The target was a DUF4265 domain-containing protein from Acinetobacter.

Target sequence: MNTSHSVVIKNDVDQEDMKLLTSFIFDTPESDILIFNIYDDVNLDENLLFCMVSLLKGDVFCELFFTNTPNTSPDIFLSKLKKWTLDNEIIFYVSDFNSECDDGCFHRIENGNVTREYLSMDGDDNCFFN

Starting nanobody, numbered sequentially along the chain: EVKLVESGGGLVQPGGSLRLSCAASGFRVGNLRMGWYRQTPGKQRDLVADISGLDNTNYGDSVKGRFTISRDNTKNTVYLQMNSLKPEDTAVYYCAALHLYLLNRYYWGQGTQVTVSS

Folding the sequences together gives this model.
Amino acid sequence: MNTSHSVVIKNDVDQEDMKLLTSFIFDTPESDILIFNIYDDVNLDENLLFCMVSLLKGDVFCELFFTNTPNTSPDIFLSKLKKWTLDNEIIFYVSDFNSECDDGCFHRIENGNVTREYLSMDGDDNCFFN
Amino acid sequence: EVKLVESGGGLVQPGGSLRLSCAASGFRVGNLRMGWYRQTPGKQRDLVADISGLDNTNYGDSVKGRFTISRDNTKNTVYLQMNSLKPEDTAVYYCAALHLYLLNRYYWGQGTQVTVSS
């Protein structure tokens, strides 16, 4: 368990949805997943997959930051997100690691399709589409 | 409110040592990737060292073997032990917490000056 990944979610999701998504992405039982935020006083158990949640404002809902994950390539991570959007009405944003785009360019994932979109953020964690 | 306060900077002779501290409030240092960055005038901030909640560390090439990052979750504090200091290590050192990973947003401290001169 040595990789990390990040995704921004446009739609309101609850903690159970976050666990189901995380379980699907990493093929990991929900009981082995710890969901927390920056304020939580948790003891990080190295045997768990971590999903840190940061709530956002504006045009998106949250960022999920996954750490201590099973060894998962960026391509597999993207593929799992795409497949999830075929079965669920949800929009994901991931960074374009190999992009020739300027700052703020993200891959938008919806209905199995990947497009580009620009997000920006102010100092109060308000995210806006440009 | 998230706040990072650095201390421990100062003037030191080449070959000397300093220990920087970063006291955090408004979050748990074990929940974010914490780091030290440094900046000289006219240059971008460069990664010196960072540490995850599971103690995975990264170091800049120029400081490997001389600097050690550590974290004390009980004191909610991150440290940078700097040994074998060189004039090239002269910079303002900033504590940082990576808040939003995809959006590349950090919380920053105000910085502490380290000066290495004979």
């Amino acid at each position: 368990m040595n990789t990390s990944h990040s995704v921004v979610i446009k739609n309101d999701v609850d903690q159970e949805d976050m666990k189901l998504l995380t379980s699907f992405i990493f093929d990991t039982p929900e009981s082995d997943i710890l969901i927390f935020n920056i304020y939580d006083d948790v003891n990080l158990d190295e045997n768990l997959l971590f999903c840190m949640v940061s709530l956002l404002k504006g045009d998106v809902f949250c960022e999920l930051f996954f750490t201590n994950t099973p060894n998962t390539s960026p391509d597999i991570f993207l593929s799992k997100l795409k497949k999830w959007t075929l079965d669920n009405e949800i929009i994901f944003y991931v960074s374009d690691f190999n992009s020739e785009c300027d700052d703020g360019c993200f891959h938008r994932i919806e209905n199995g399709n990947v497009t580009r979109e620009y997000l920006s953020m102010d100092g109060d964690d308000n995210c806006f589409f440009n | 409110e998230v706040k990072l306060v650095e201390s421990g900077g100062g003037l030191v002779q080449p070959g000397g040592s300093l220990r920087l501290s970063c006291a955090a409030s408004g979050f748990r240092v074990g929940n974010l990737r914490m780091g030290w960055y440094r900046q000289t005038p006219g240059k971008q901030r460069d990664l010196v060292a960072d540490i995850s909640g599971l103690d995975n560390t990264n170091y800049g090439d120029s400081v490997k073997g001389r600097f050690t990052i550590s974290r004390d979750n009980t004191k909610n504090t991150v440290y940078l032990q700097m040994n074998s200091l060189k004039p090239e290590d002269t910079a303002v050192y900033y504590c940082a917490a990576l808040h939003l990973y995809l959006l590349n947003r950090y919380y920053w401290g105000q910085g502490t000056q380290v000066t290495v001169s004979s």

All structures and changes in binding described here were computed, not measured.

## Candidate 1: L32Y

L32Y, in CDR1, ranked far lower than the starting design, which remained the template. The leucine had rested against the target's I38 and M52, whereas the tyrosine variant could not be placed reliably on the target. This hydrophobic spot probably had too little room for a ring with a polar tip.

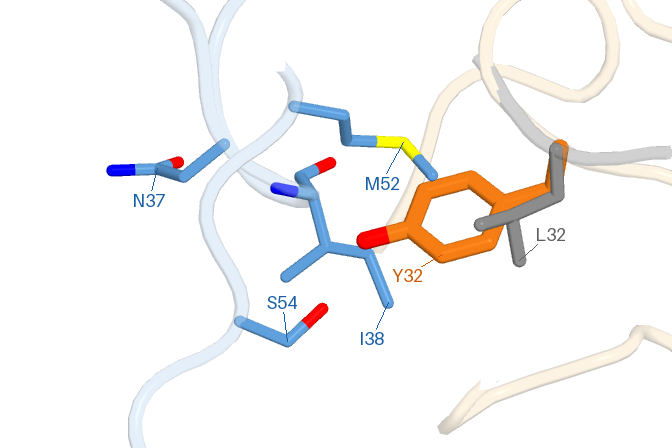
L32Y with the old side chain in gray, the new one in orange, and target residues N37, I38, M52 and S54 in blue. Only one of the repeated predictions is pictured each time, with dashes for its possible hydrogen bonds; the text follows the consensus of the predictions, so the two can differ.

## Candidate 2: Y101L

The CDR3 edit Y101L left predicted affinity about the same and was not kept. Like the tyrosine, leucine touched target F65 and made a backbone hydrogen bond to target E63. It also reached target S6, while binder H99 picked up target I38 and S54. The aromatic ring therefore appeared dispensable.

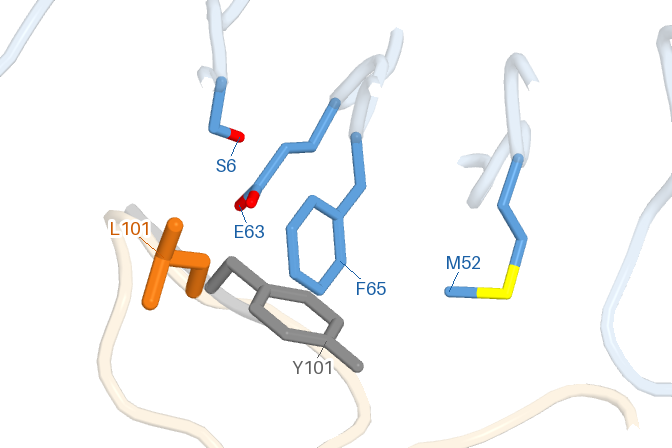
Y101L beside target residues S6, M52, E63 and F65.

## Candidate 3: N31P

With N31P in CDR1, the modelled interaction got much weaker. The asparagine had leaned on target F36 and hydrogen-bonded to the backbone of target N37, I38 and D40. No dependable complex emerged for the variant, but proline cannot donate hydrogen bonds and restricts its own backbone, so it plausibly lost that hold on the target loop.

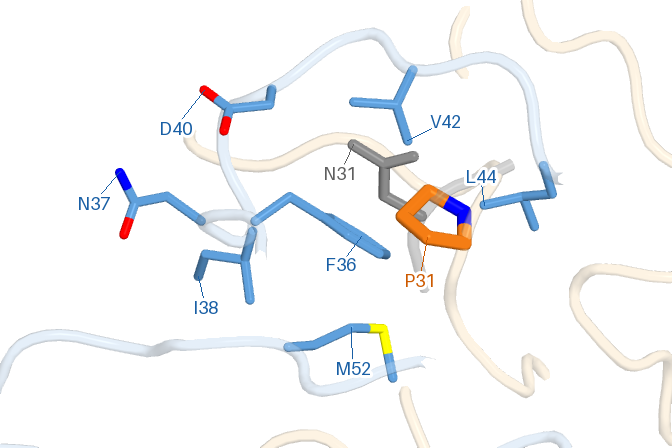
N31P with the surrounding target residues, including F36, N37, I38 and D40.

## Candidate 4: Y101R

Y101R, in CDR3, was computed to be strongly unfavorable. The tyrosine had engaged target E63 and F65, and with arginine the binding mode became uncertain. Although a nearby glutamate might look inviting, a long, charged side chain may have been hard to accommodate against the nonpolar ring of F65.

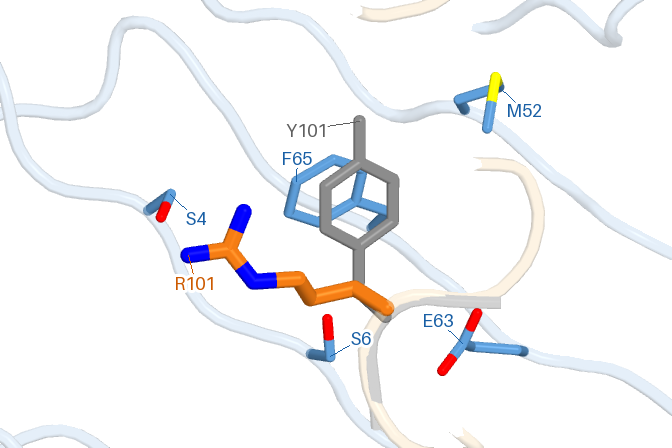
Y101R near target residues S4, S6, M52, E63 and F65.

## Candidate 5: L98Y

L98Y, near the start of CDR3, ranked higher and became the new template. Neither residue made a lasting contact with the target. The neighboring binder residue H99, however, now lay against target I38 and S54 and hydrogen-bonded to S54. Tyrosine may have helped indirectly by supporting the loop's shape. The H99 contacts cannot be the whole explanation, since they had also appeared with Y101L, which brought no gain.

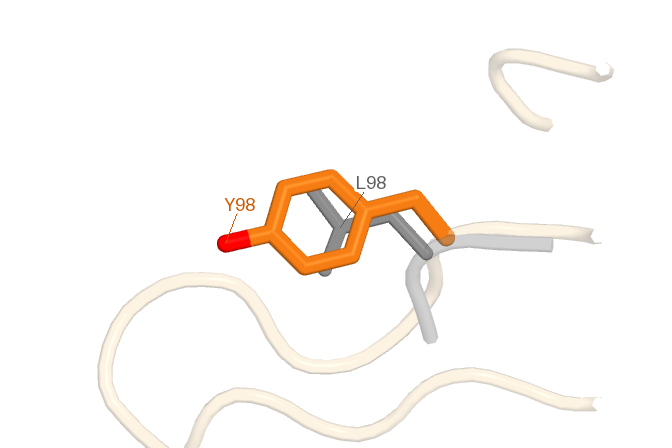
L98Y, with no target residue close enough to be drawn.

## Candidate 6: L100P

Predicted affinity decreased with the CDR3 edit L100P, so the template stayed as it was. Leucine had touched target L56, E63 and M121, while proline sat against target M52 and F65 instead. Binder L102 and R105 found new contacts, but binder Y101 lost its backbone hydrogen bond to target E63, and H99 and L102 each gave up some packing. The rigid ring seemed to rearrange the loop at a net cost.

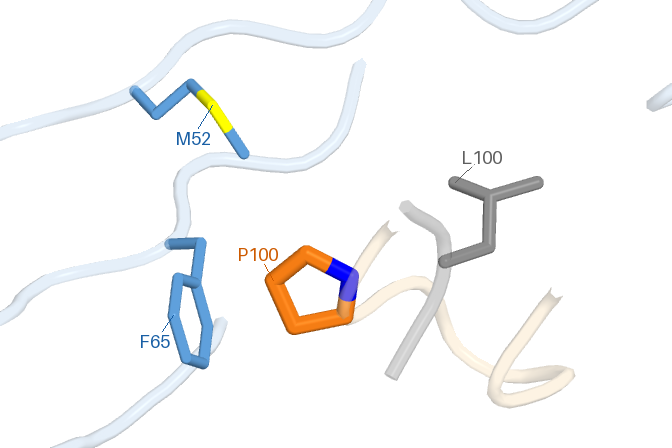
L100P with target M52 and F65, the old binder laid onto the new pose.

## Candidate 7: D55G

D55G, in CDR2, ranked lower and was dropped. Position 55 had no persistent target contact before or after, and the only change elsewhere was a new contact between binder L103 and target L119. The contacts did not explain the result, though glycine may have made CDR2 too flexible.

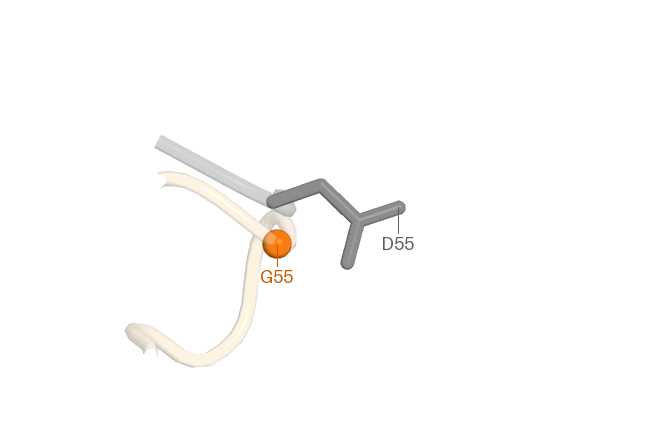
D55G, with no target residue within drawing distance.

## Candidate 8: H99N

The CDR3 edit H99N caused a large decrease in predicted affinity. Histidine had bridged target I38 and S54, with a hydrogen bond to the serine, and the variant gave no trustworthy pose. Asparagine can also form hydrogen bonds, so the reach and flat surface of the histidine ring may have been what mattered.

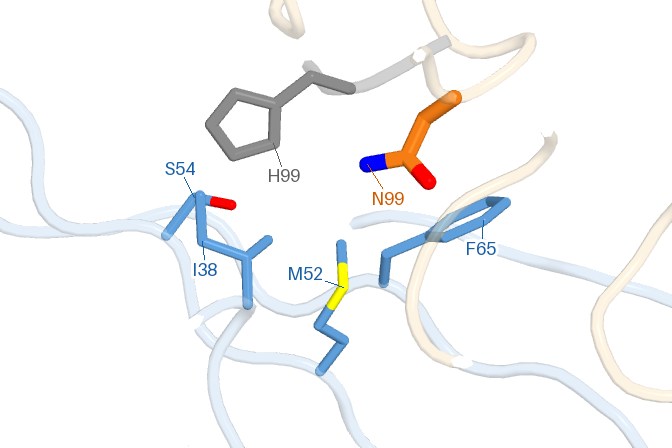
H99N among target residues I38, M52, S54 and F65.

## Candidate 9: L103V

L103V, further along CDR3, made the modelled interaction weaker. Leucine had spanned target L56, F106 and M121, but valine retained only M121, and binder L100 lost its contact with target E63. Valine is also hydrophobic but is a carbon shorter, and it apparently could not reach across this patch.

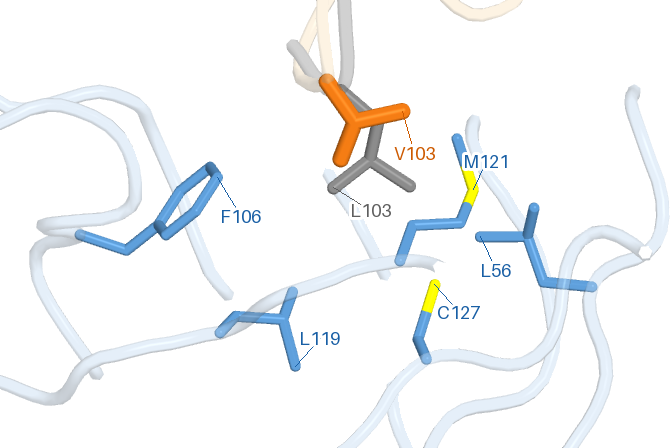
L103V facing target residues L56, F106, L119, M121 and C127.

## Candidate 10: Y101I

Y101I, in CDR3, was computed to be unfavorable. Isoleucine preserved the contact with target F65 and the backbone hydrogen bond to target E63, and added target S6. Leucine had done the same without a penalty, so the contacts did not account for the difference. Branching close to the backbone may have suited the loop poorly, although the template had also acquired Y98 in the meantime.

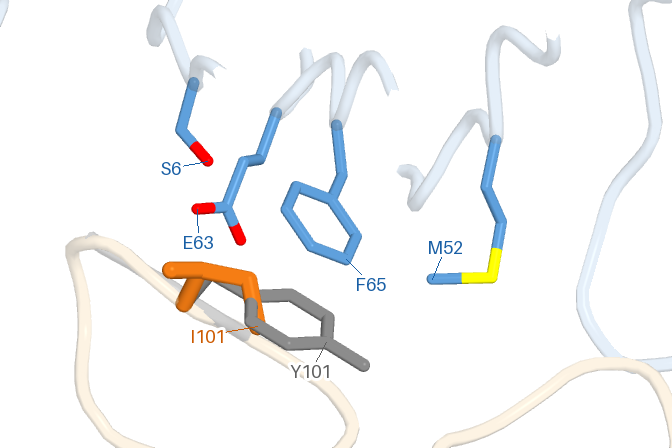
Y101I next to target residues S6, M52, E63 and F65.

## Candidate 11: H99R and L100W

Made together in CDR3, H99R and L100W ranked far lower. In the template, H99 had met target I38 and S54, and L100 had met target L56, E63 and M121. The variant's placement was too uncertain to assign new contacts. Two larger side chains in a row may have crowded the target's strands, but the loss could not be assigned to either edit alone.

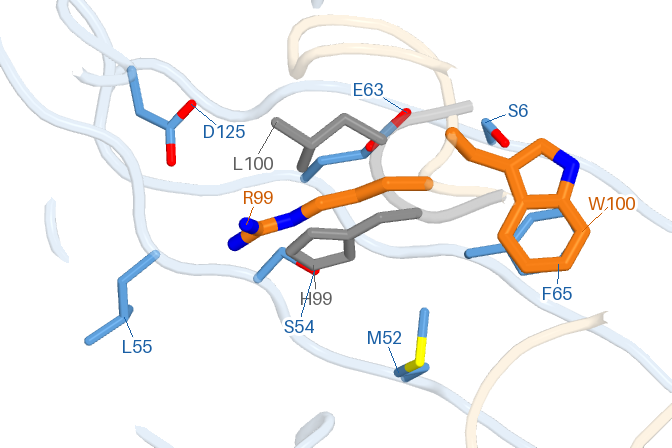
H99R and L100W laid onto the earlier design's pose, with target residues including M52, S54, E63 and F65.

## Candidate 12: R28Y

R28Y, in CDR1, ranked about level with the template and was not carried forward. Both residues made a backbone-to-backbone hydrogen bond with target I38 and touched target Y39. Arginine's salt bridge to target D41 gave way to tyrosine lying along D40 and D41. The extra packing may have offset the lost charge pair, while the main-chain bond tolerated either side chain.

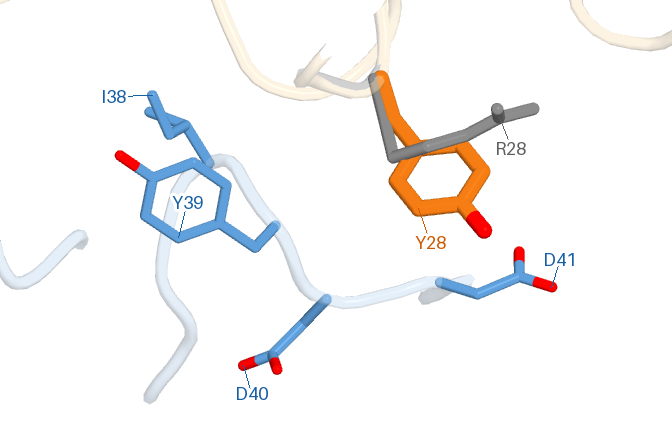
R28Y alongside target residues I38, Y39, D40 and D41.

## Candidate 13: L100P and Y101G

Predicted affinity increased when L100P and Y101G were combined in CDR3, and this candidate became the template. Proline again exchanged target L56, E63 and M121 for M52 and F65. Glycine only grazed target E63 and F65, which the tyrosine had engaged. Binder L102 gained target M121 while leaving S6 and V7, binder L103 gained target D125, and binder H99 lost its packing against target S54.

L100P alone had been unfavorable on the same template, so glycine made the difference in the presence of proline. It may have allowed a turn that the proline could not adopt comfortably beside tyrosine. Y101G was never tried alone, so its value without proline remained unknown.

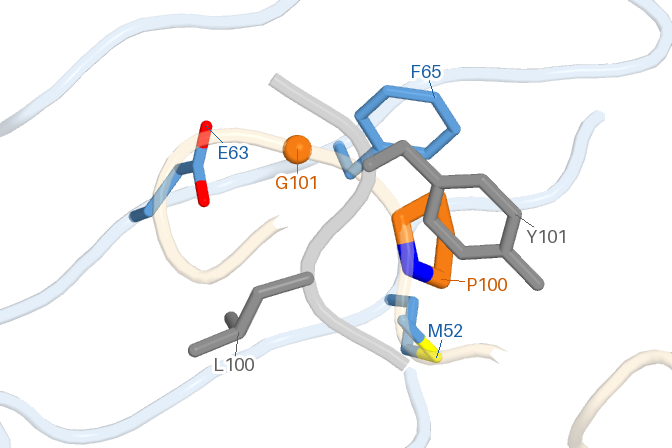
L100P and Y101G with target M52, E63 and F65, the old binder laid onto the new pose.

## Candidate 14: N31I and L54N

The pairing of N31I in CDR1 with L54N in CDR2 was computed to be highly unfavorable. Isoleucine touched target F36, L44, F50 and M52, but made none of the asparagine's hydrogen bonds to the target backbone. Binder R28 also lost its hold on target I38 and Y39, and binder H99 left I38. Meanwhile, position 54 traded target L44, E46 and F50 for N2. Either edit could have been responsible, since one removed a polar anchor and the other a largely hydrophobic contact.

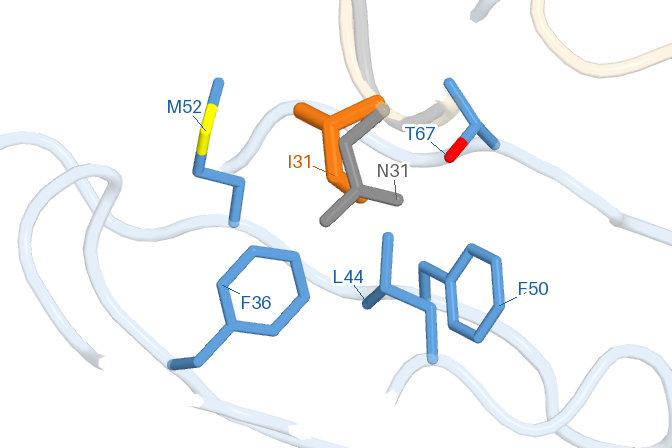
N31I with target F36, L44, F50, M52 and T67, the old binder laid onto the new pose.

## Candidate 15: L32N

The modelled interaction got far weaker with L32N in CDR1. Asparagine hardly reached target I38 and M52, against which leucine had nestled. Binder N31 lost its packing and hydrogen bond with target I38, and a salt bridge gained between binder R28 and target D41 did not compensate. Together with L32Y, this suggested that the site needed a side chain both nonpolar and moderate in size.

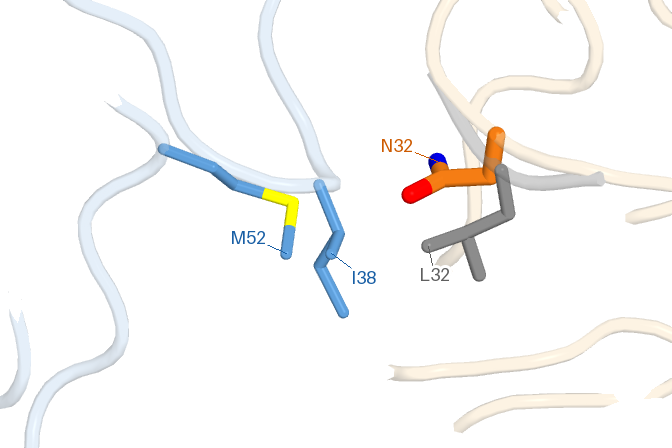
L32N opposite target residues I38 and M52.

## Candidate 16: N104E

N104E, in CDR3, was computed to be favorable and was carried into the template. Neither side chain held a steady contact with the target, but the neighbors shifted. Binder L102 and L103 both left target M121 and gained L56, while binder H99 lost its hydrogen bond to target S54. With no salt bridge from the glutamate to the target, the benefit was presumably indirect, perhaps through the way the loop presented its leucines.

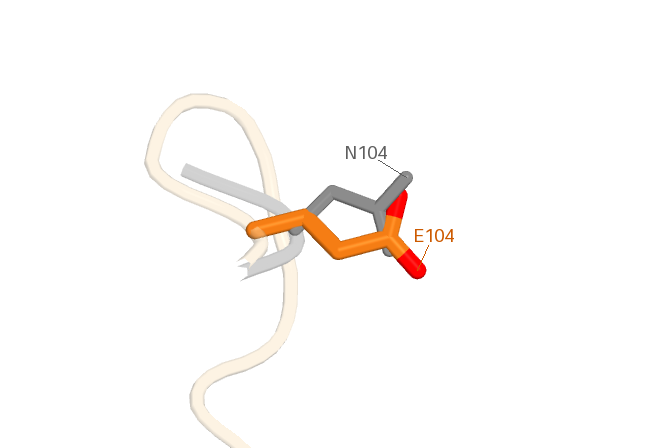
N104E, with no target residue near enough to appear.

## Candidate 17: N31F

N31F, in CDR1, ranked lower and was not kept. Phenylalanine retained target F36 and I38 and added V42 and L44, but the hydrogen bonds to the backbone of target N37, I38 and D40 disappeared. Binder R28 lost its backbone bond with target I38 and its contact with Y39, and binder L54 moved off target L44. Added hydrophobic surface seemed a poor substitute for the asparagine's hydrogen bonds.

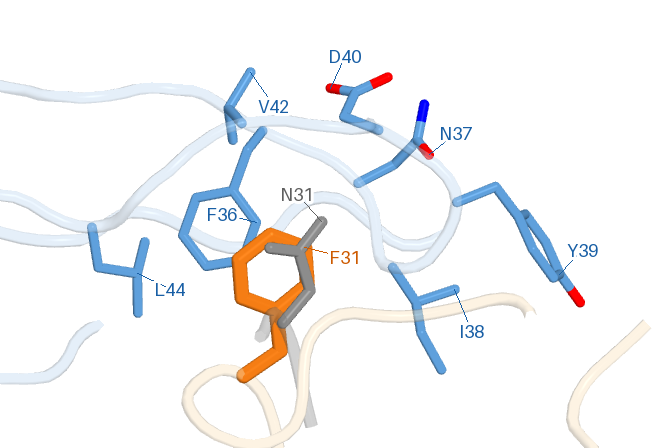
N31F amid target residues F36, N37, I38, Y39, D40, V42 and L44.

## The final design and what the predictions favor

The best design was candidate 16, which carried L98Y, L100P, Y101G and N104E, all in CDR3. It ranked far higher than the starting nanobody, and its interface was predicted with confidence.

Final sequence: EVKLVESGGGLVQPGGSLRLSCAASGFRVGNLRMGWYRQTPGKQRDLVADISGLDNTNYGDSVKGRFTISRDNTKNTVYLQMNSLKPEDTAVYYCAAYHPGLLERYYWGQGTQVTVSS

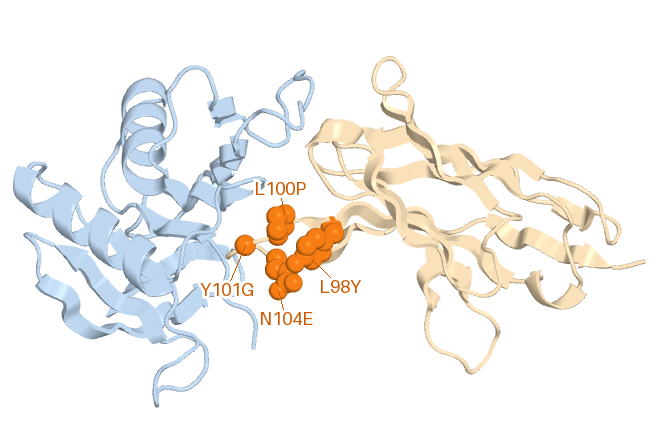
The final complex, with the target in pale blue, the binder in pale orange and the side chains that differ from the start as orange spheres.

In CDR1 and CDR2, the predictions favored preserving the original contacts. Binder N31 hydrogen-bonded to the backbone of target N37, I38 and D40, binder F27 covered I38, and binder L32 supplied a medium-sized aliphatic group to I38 and M52. Position 28 paired its backbone with target I38 and accepted arginine or tyrosine. Binder L54 lay against target L44, D45, E46 and F50, although its contribution was never isolated.

In CDR3, they favored histidine at 99 against target I38, and proline at 100 against target M52 and F65, provided glycine followed it. Binder L102 reached the target's hydrophobic L56, F106 and L119 and made a backbone hydrogen bond to E63. Binder L103 met target L56 and D125, and binder R105 formed a salt bridge with D125. Tyrosine at 98 and glutamate at 104 raised predicted affinity without any steady target contact of their own.

The predictions argued against trading the binder's N31 hydrogen bonds for hydrophobic bulk or proline, placing a polar or oversized residue at 32, and shortening the side chains at 99 or 103. They also disfavored arginine or isoleucine at 101, glycine at 55, and enlarging 99 and 100 together.